# Designing a minibinder against a Eubacteriales lipoyl-binding domain-containing protein

The target is a lipoyl-binding domain-containing protein from Eubacteriales.

Target sequence: MEFNYDKFAFRVKEYYLYHQDECWVKQEENGLVTVGITDYMQKTGGDVAFVELLEAGAAVKQGGEMGSMETIKTTMTLVAPVSGVIKEVNGALEDEPQQINQDPYGSGWIYKIEPADLAGAKQALMDAKTYFPLMEEKIKNEMTK

Starting minibinder: SDTPAERELRKYLKVVAERGKAEGLISLARAAARQLLAVKGARSPAERRREYKKLQQRLNGILTIMRKYGVPEEDVRELERIVKKLAREMAQ

Here is the predicted structure of the unmutated complex.
């Protein structure tokens, strides 16, 4: 799914789930979820220079902080889209945080999390068809300011 | 007491913070300068290594952004030289 505005194409992955604070969730076959930030967030946030991430073994709560990133524009808080325990951290982001900008839905993944209650977490998550028009509205509202 | 590379880095970051053309580079330079202070203020060798690793990550991020935003190559090379010198000092 793609929305074109000005010189930018904003992409949404059809089979991911989305949290209102612009993190995506990919269900893995092994019971883990992979999480990262949306294309909208990386495009509006700017080029990432530094990330401060939690370690594997850390617990997070849905809607709570799970790290931060510093960009050319601002510092942004990373918000956990599910509660659970971090099982894996993307080590490439230490040296190549720009992967978040270059491939936010792929190599720019941030954590793999063992969810405490994925079914419950989904009540606060959106599918792509629900998220997409909300993203479009955010982009249009940015232009009318 | 600053080492030679630490002195050069502090001076370089101050110039970027005072004369940078991109507001974002100014902010990143100030954050790196604060990180250098965290390295200097570390209370154990383990803490110093952790804080230094963060400093390296911040400086590499600044280099990547400088290249993307067309900062003159001589300024990029100067920071690269300082980063390498700092790494050699920290390895000793």
């Amino acid at each position: 799914m793609e929305f074109n505005y000005d010189k930018f194409a904003f992409r949404v992955k059809e089979y991911y789930l989305y949290h209102q604070d612009e993190c995506w969730v990919k269900q893995e076959e092994n019971g883990l979820v992979t999480v990262g930030i949306t294309d909208y967030m990386q495009k509006t946030g700017g080029d990432v220079a530094f990330v401060e991430l939690l370690e594997a073994g850390a617990a997070v709560k849905q809607g709570g902080e799970m790290g931060s990133m510093e960009t050319i524009k601002t510092t942004m808080t990373l918000v956990a889209p599910v509660s659970g325990v971090i099982k894996e951290v993307n080590g490439a982001l230490e040296d190549e945080p720009q992967q978040i900008n270059q491939d936010p839905y792929g190599s720019g993944w941030i954590y793999k999390i063992e969810p405490a209650d994925l079914a419950g977490a989904k009540q606060a998550l959106m599918d792509a068809k629900t998220y997409f028009p909300l993203m479009e509205e955010k982009i249009k509202n940015e232009m009318t300011k | 007491s600053d080492t030679p590379a630490e002195r050069e880095l502090r001076k370089y970051l101050k110039v970027v913070a005072e004369r940078g053309k991109a507001e974002g580079l100014i902010s990143l330079a100030r954050a790196a300068a604060r990180q250098l202070l965290a390295v200097k203020g570390a209370r154990s060798p383990a803490e110093r290594r952790r804080e230094y690793k963060k400093l390296q990550q911040r400086l590499n991020g600044i280099l990547t952004i400088m290249r993307k935003y067309g900062v003159p190559e001589e300024d990029v090379r100067e920071l690269e030289r300082i980063v390498k010198k700092l790494a050699r000092e920290m390895a000793q």

The structures and binding effects described here may be plausible, but all are computed and none is measured.

## 1. G24L and K68V

Binder G24, in helix 2, grazes target I72, while K68, in helix 3, lies against target D47 and forms a salt bridge with it. The mutant scores far below the starting design, which remains the working design.

L24 rests against I72, and V68 has no lasting contact with the target. Leucine may crowd a spot where glycine lets the helix come close, though its effect cannot be separated from that of V68.

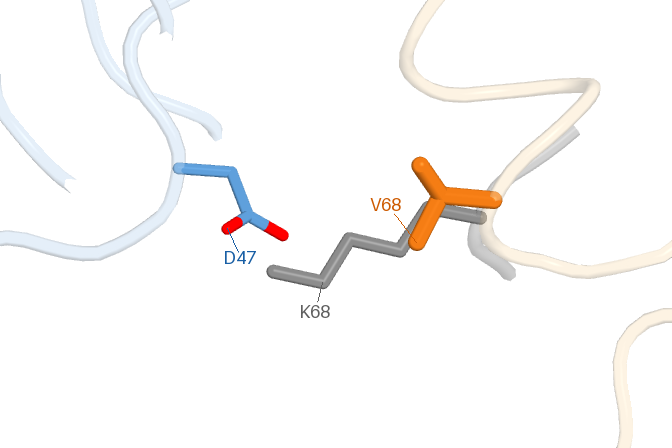
K68V beside target D47, with the old side chain in gray, the new one in orange and target residues in blue. The close-ups each come from a single predicted structure, whose polar contacts are dashed; a bond that most other predictions lack is treated as absent in the text.

## 2. Q57V and T64N

In binder helix 3, Q57 leans on target F50 and E94, and T64 only brushes target Q98. Predicted binding is sharply reduced, and neither substitution is kept.

V57 touches the same partners, and N64 gains a hydrogen bond to Q98, so the contacts do not explain the loss. Both the β-branched valine and asparagine are relatively poor helix formers, which could unsettle helix 3.

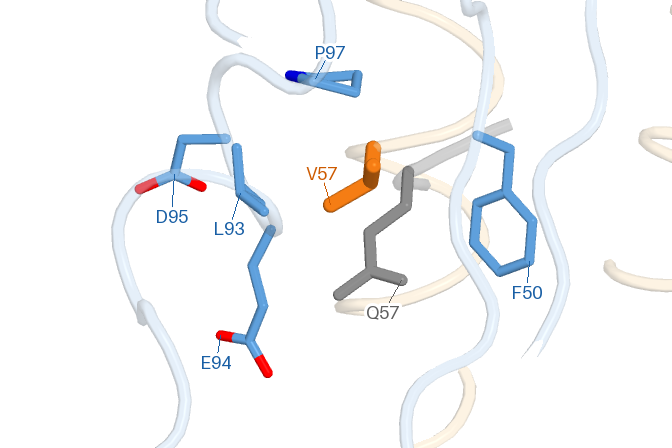
Q57V with target F50, E94 and D95 among its neighbors.

## 3. G61M and K68H

Binder G61, in helix 3, makes glancing contact with target A49, and K68 pairs with target D47. By the model, this mutant is much less likely to bind than the working design.

The complex cannot be modelled with confidence, so the new contacts are unknown. A long methionine may not fit where glycine faces the target's strand, although histidine could contribute too.

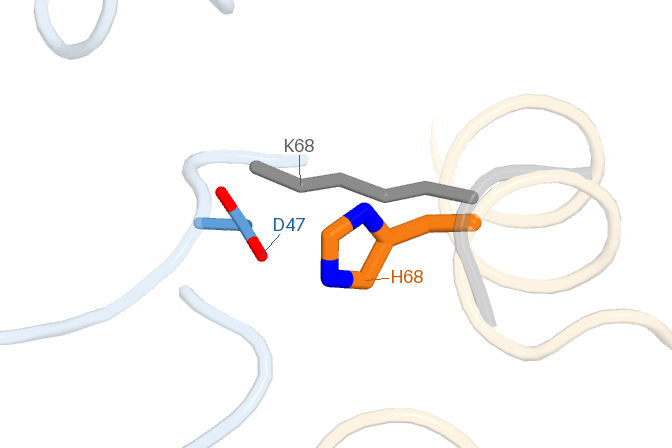
K68H near target D47, with the mutant laid onto the earlier design's pose.

## 4. L36Y and P45E

Neither binder L36, in helix 2, nor P45, in helix 3, makes sustained contact with the target. The mutant outperforms the working design in silico and takes its place.

Y36 and E45 also stay off the interface, but other contacts shift. Binder K21 now meets target I72, L28 extends from target A49 to E70 and T71, and I65 loses I72. The benefit is probably indirect, perhaps a small change in how the helices sit, and cannot be assigned to either substitution.

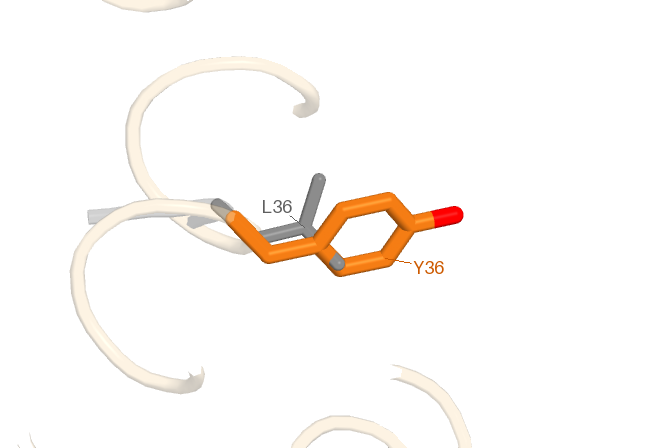
L36Y, with no target residue close enough to be drawn.

## 5. I65L and Y69H

Binder I65 sits against target D47 and A49. One turn further along helix 3, Y69 hydrogen-bonds to D47 and contacts target I72. The pair is predicted to impair binding severely and is dropped.

Locally, little seems amiss: L65 keeps its partners and adds I72, while H69 retains both the hydrogen bond and the I72 contact. However, binder K21 loses I72 and L28 loses target T71. The exact side-chain shapes here may help seat helix 2, though the contacts explain the size of the drop poorly.

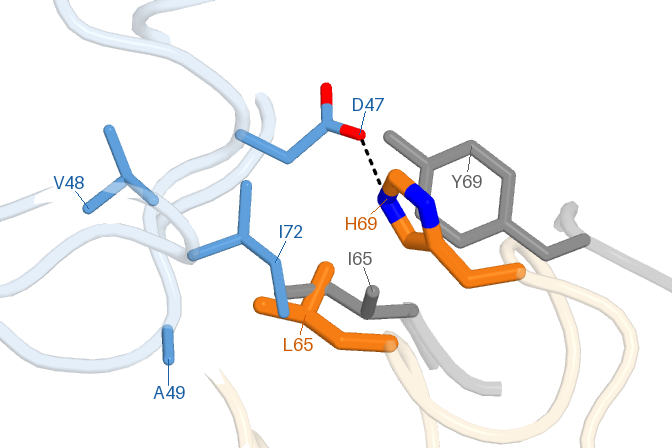
I65L and Y69H with target D47, V48, A49 and I72.

## 6. G24A and Y69R

Binder G24 lies at the edge of target I72, and Y69 links I72 with target D47. This mutant underperforms the working design by a wide margin in silico.

A24 makes fuller contact with I72, but R69 only skims D47 and I72, and binder L28 loses target E70 and T71. Despite its favorable charge, flexible arginine seems a poor stand-in for a rigid ring that both packs and hydrogen-bonds. Even the methyl group of A24 may also push helix 2 out of position.

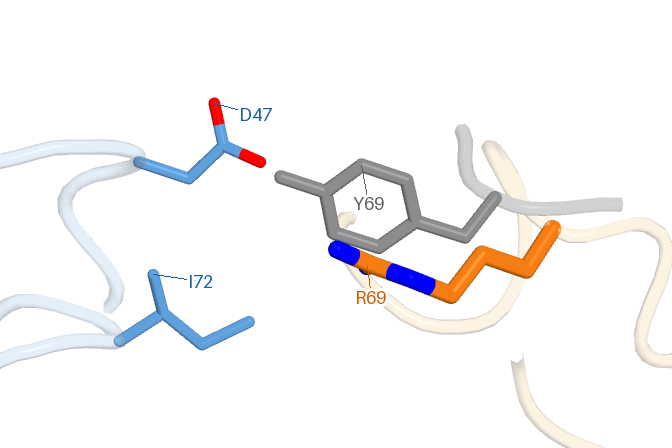
Y69R with target D47 and I72.

## 7. G24H and L28D

Both substitutions fall in binder helix 2, where G24 is just within reach of target I72 and L28 covers target A49, E70 and T71. Predicted binding is greatly reduced, leaving the working design as it is.

The model finds no reliable placement for the mutant. Aspartate would replace hydrophobic packing with a negative charge near the acidic E70, and histidine would add bulk at the glycine site. Either could disrupt docking.

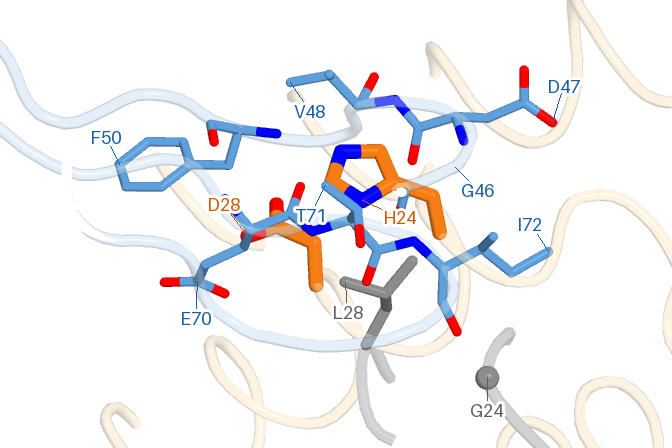
G24H and L28D laid onto the earlier design's pose, near target residues including D47, E70, T71 and I72.

## 8. L28G and R58Q

Binder L28 nestles against target A49, E70 and T71. R58, in helix 3, lies on target F50 and forms a salt bridge with E70. The mutant scores far below the working design.

Its binding position is again too uncertain to read contacts from. Glycine removes the leucine's packing surface and tends to weaken a helix, while glutamine lacks arginine's charge. Together they probably leave the area around E70 with little to hold it.

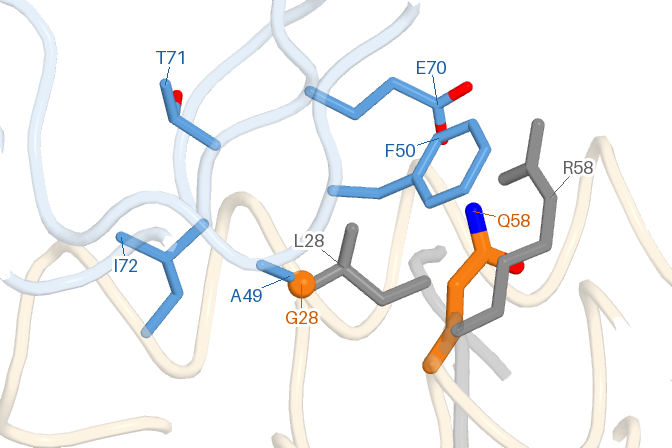
L28G and R58Q laid onto the earlier design's pose, with target A49, F50, E70, T71 and I72.

## 9. L25E and K54N

Binder L25, in helix 2, touches target I72 only lightly. K54, in helix 3, runs along target F50 and forms a salt bridge with target E52. The model rates this mutant far less likely to bind, and it is set aside.

Neither new residue stays in contact with the target. Binder K21 loses I72 and L28 loses target E70 and T71, although I65 picks up I72 and Y69 settles against target D47. Asparagine is short and neutral, so it probably cannot replace a lysine that spans F50 to reach E52. Glutamate may also be unwelcome near an acidic surface.

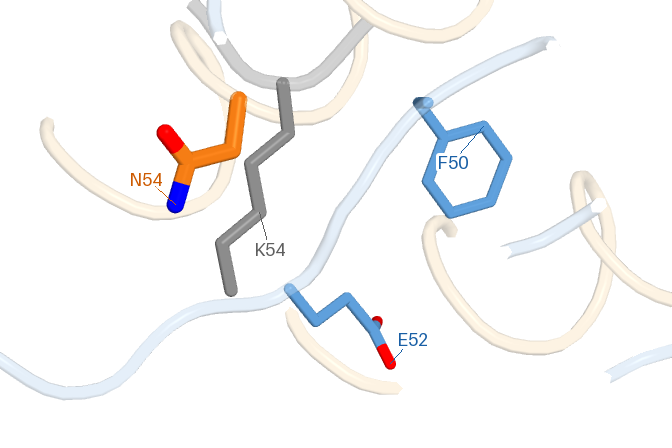
K54N with target F50 and E52.

## 10. D2N and L25I

Binder D2, in the N-terminal loop, has no persistent target contact, and L25 grazes target I72. Predicted binding is improved, and this mutant becomes the working design, retaining Y36 and E45.

Neither N2 nor I25 engages the target steadily, but binder Y69 now packs against target D47 as well as hydrogen-bonding to it. Isoleucine may adjust the binder's own packing, and removing a negative charge may suit this acidic target. The contacts cannot settle which matters.

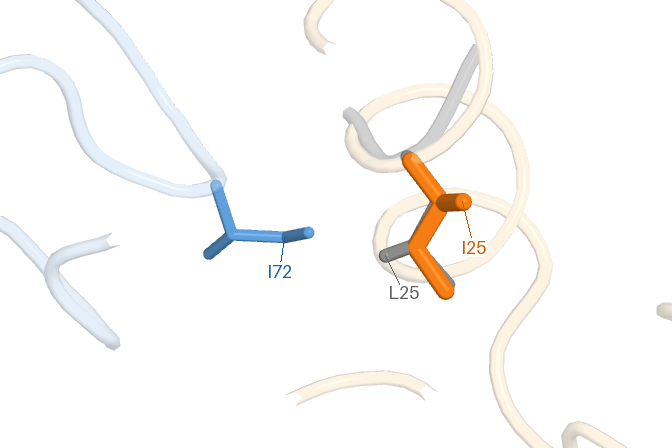
L25I near target I72.

## 11. Q57N and K68E

Binder Q57 contacts target F50 and E94, and K68 forms its salt bridge with target D47. Predicted binding is essentially unchanged, so the working design stays.

N57 keeps both partners, and binder K53 switches its salt bridge from E94 to target D95. E68 puts a like charge close to D47 with no evident net cost. Unless the substitutions offset each other, the K68 salt bridge contributes little, which points to G24L and G61M as the likelier culprits in mutants 1 and 3.

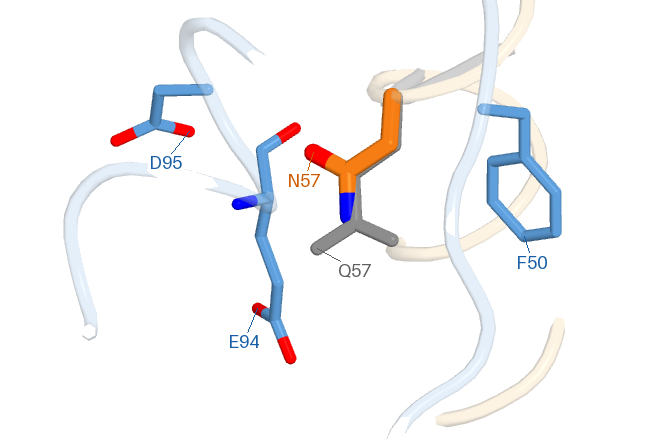
Q57N with target F50, E94 and D95.

## 12. Q57M and K68Y

The same binder positions change: Q57, against target F50 and E94, and K68, paired with target D47. The mutant scores about level with the working design and is not adopted.

M57 preserves the contacts with F50 and E94, whereas Y68 has no regular partner on the target. This strengthens the inference that the lysine is dispensable. Position 57 appears to accept nonpolar as well as polar side chains.

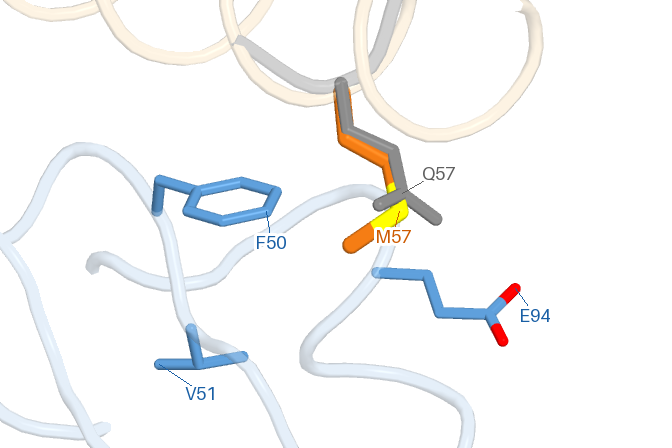
Q57M with target F50, V51 and E94.

## 13. K21W and I65E

In the working design, binder K21 of helix 2 only brushes target I72, while I65 covers target D47, A49 and I72. These substitutions are predicted to impair binding and are discarded.

W21 rests on I72. E65 still touches D47 and I72, but loses A49 and brings its carboxylate close to that of D47. Binder L28 also loses target T71, and Y69 its packing against D47. Repulsion is plausibly costlier here than at position 68 because this side chain is more enclosed, though the tryptophan may share the blame.

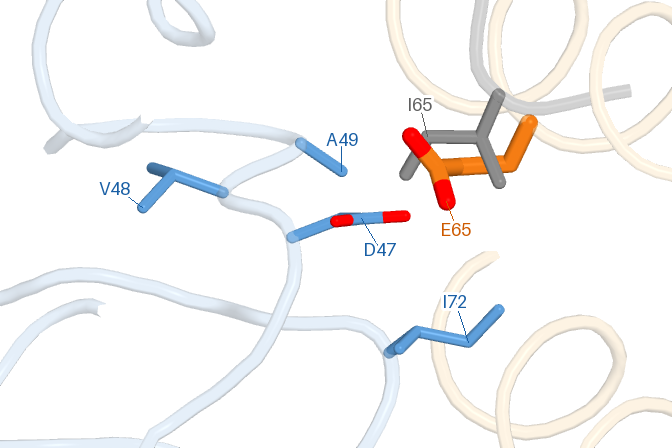
I65E with target D47, V48, A49 and I72.

## 14. R58F and K68H

Binder R58 lies on target F50 and pairs with target E70, while K68 pairs with target D47. In silico, the mutant underperforms the working design.

F58 contacts target A49, F50 and E70 but cannot form a salt bridge, and H68 scarcely reaches D47. Since position 68 tolerates other changes, the missing arginine is the likelier cause. Broader nonpolar contact apparently does not replace its charge.

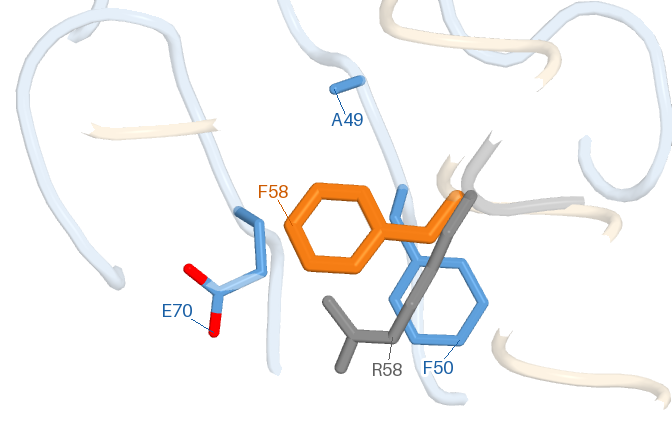
R58F with target A49, F50 and E70.

## 15. Q57H and P72S

Binder Q57 leans on target F50 and E94, while binder P72, in the loop after helix 3, is off the interface. By the model, the mutant is about as likely to bind as the working design, which is retained.

H57 keeps both partners and adds a hydrogen bond to target D95, while S72 remains free of the target. Binder K53 loses its salt bridge to E94, and L28 and Y69 both lose target I72. The gain and the losses may roughly cancel.

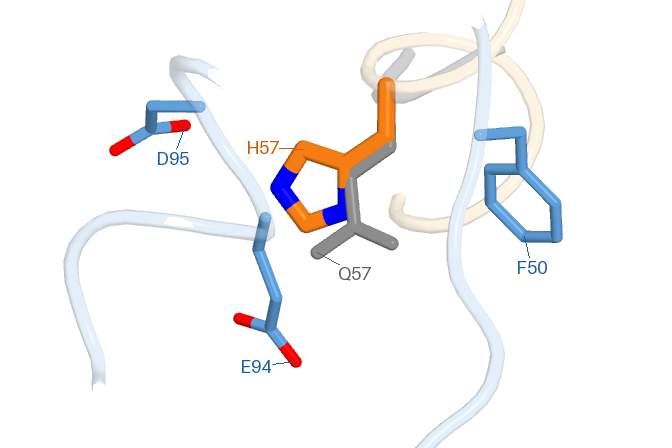
Q57H with target F50, E94 and D95.

## 16. K21W and R58M

Binder K21 makes marginal contact with target I72, and R58 joins target F50 and E70. The mutant scores far below the working design.

W21 reaches target I72 and K73, while M58 keeps F50 but loses E70. Binder L28 trades I72 for F50, and K54 and Q57 both come away from F50. Without the arginine's salt bridge the binder may slip along the target, and the bulky tryptophan could add to that shift.

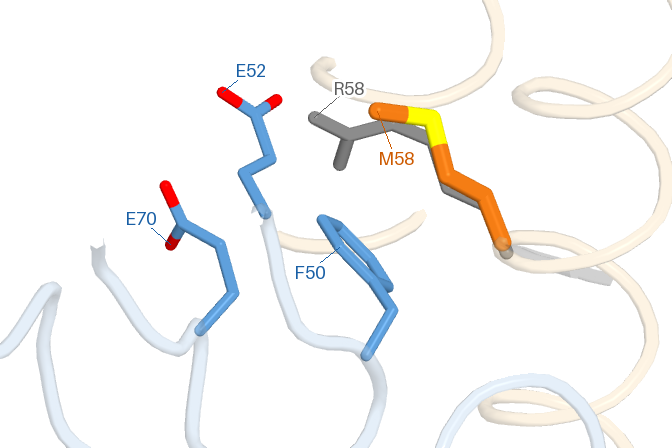
R58M with target F50, E52 and E70.

## 17. K53I and R58Q

In binder helix 3, K53 forms a salt bridge with target E94, and R58 forms one with target E70 while lying on F50. Predicted binding is reduced, and the working design stands.

I53 has no stable target contact, and Q58 keeps only F50. As in mutant 16, binder L28 gains F50 while K54 and Q57 lose it. R58Q is the common thread, in that both mutants give up the arginine, which suggests that it helps align helix 3. Losing the K53 charge may add to the cost.

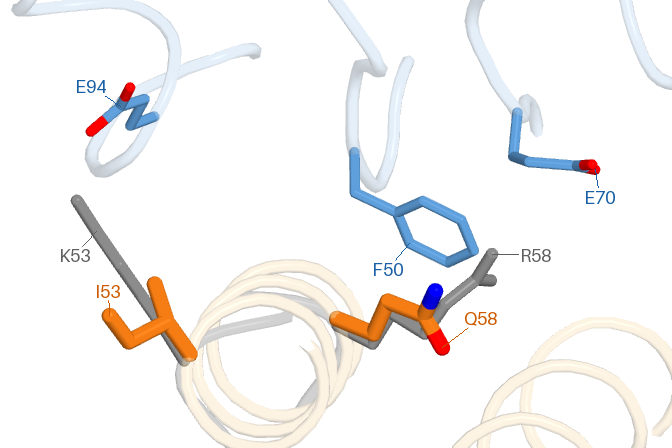
K53I and R58Q with target F50, E70 and E94.

## The final design

The best design overall is mutant 10, which carries D2N, L25I, L36Y and P45E.

Final sequence: SNTPAERELRKYLKVVAERGKAEGIISLARAAARQYLAVKGARSEAERRREYKKLQQRLNGILTIMRKYGVPEEDVRELERIVKKLAREMAQ

It far outperforms the starting design in silico, and its interface is modelled with confidence. None of the substituted residues steadily contacts the target, so they probably act by refining the existing fit.

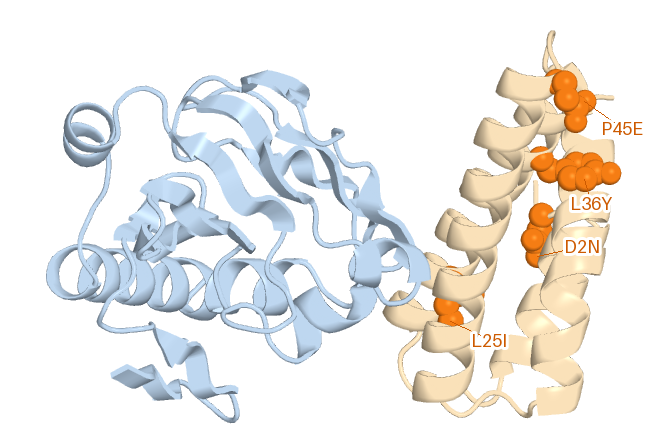
The final complex, with the target in pale blue, the binder in pale orange and side chains that differ from the start as orange spheres.

## What this target wants from a binder

The predictions favor hydrophobic packing on target A49, F50 and I72, flanked by long basic side chains that reach the surrounding acids. Substitutions always come in pairs here, so each positional preference is an inference.

The most consistent charge preference is for arginine at binder position 58, lying on target F50 and pairing with E70; every mutant that replaces it has reduced predicted binding. K54, which spans F50 to reach target E52, also looks worth keeping, on thinner evidence. For packing, the model favors leucine at 28 against target A49 and E70 to I72, isoleucine at 65, and tyrosine at 69, which hydrogen-bonds to target D47. Even conservative replacements at 65 and 69 fare badly together.

Binder positions 57 and 68 are more forgiving. Glutamine, asparagine, methionine and histidine all appear workable at 57, with valine in doubt. The salt bridges from K68 to target D47 and from K53 to target E94 can each be lost with little predicted change.

The predictions argue against enlarging binder G24 or G61, placing tryptophan at 21, or putting acids at 25, 28 or 65. An added contact is no guarantee of better predicted binding, and both gains here come from residues with no steady hold on the target.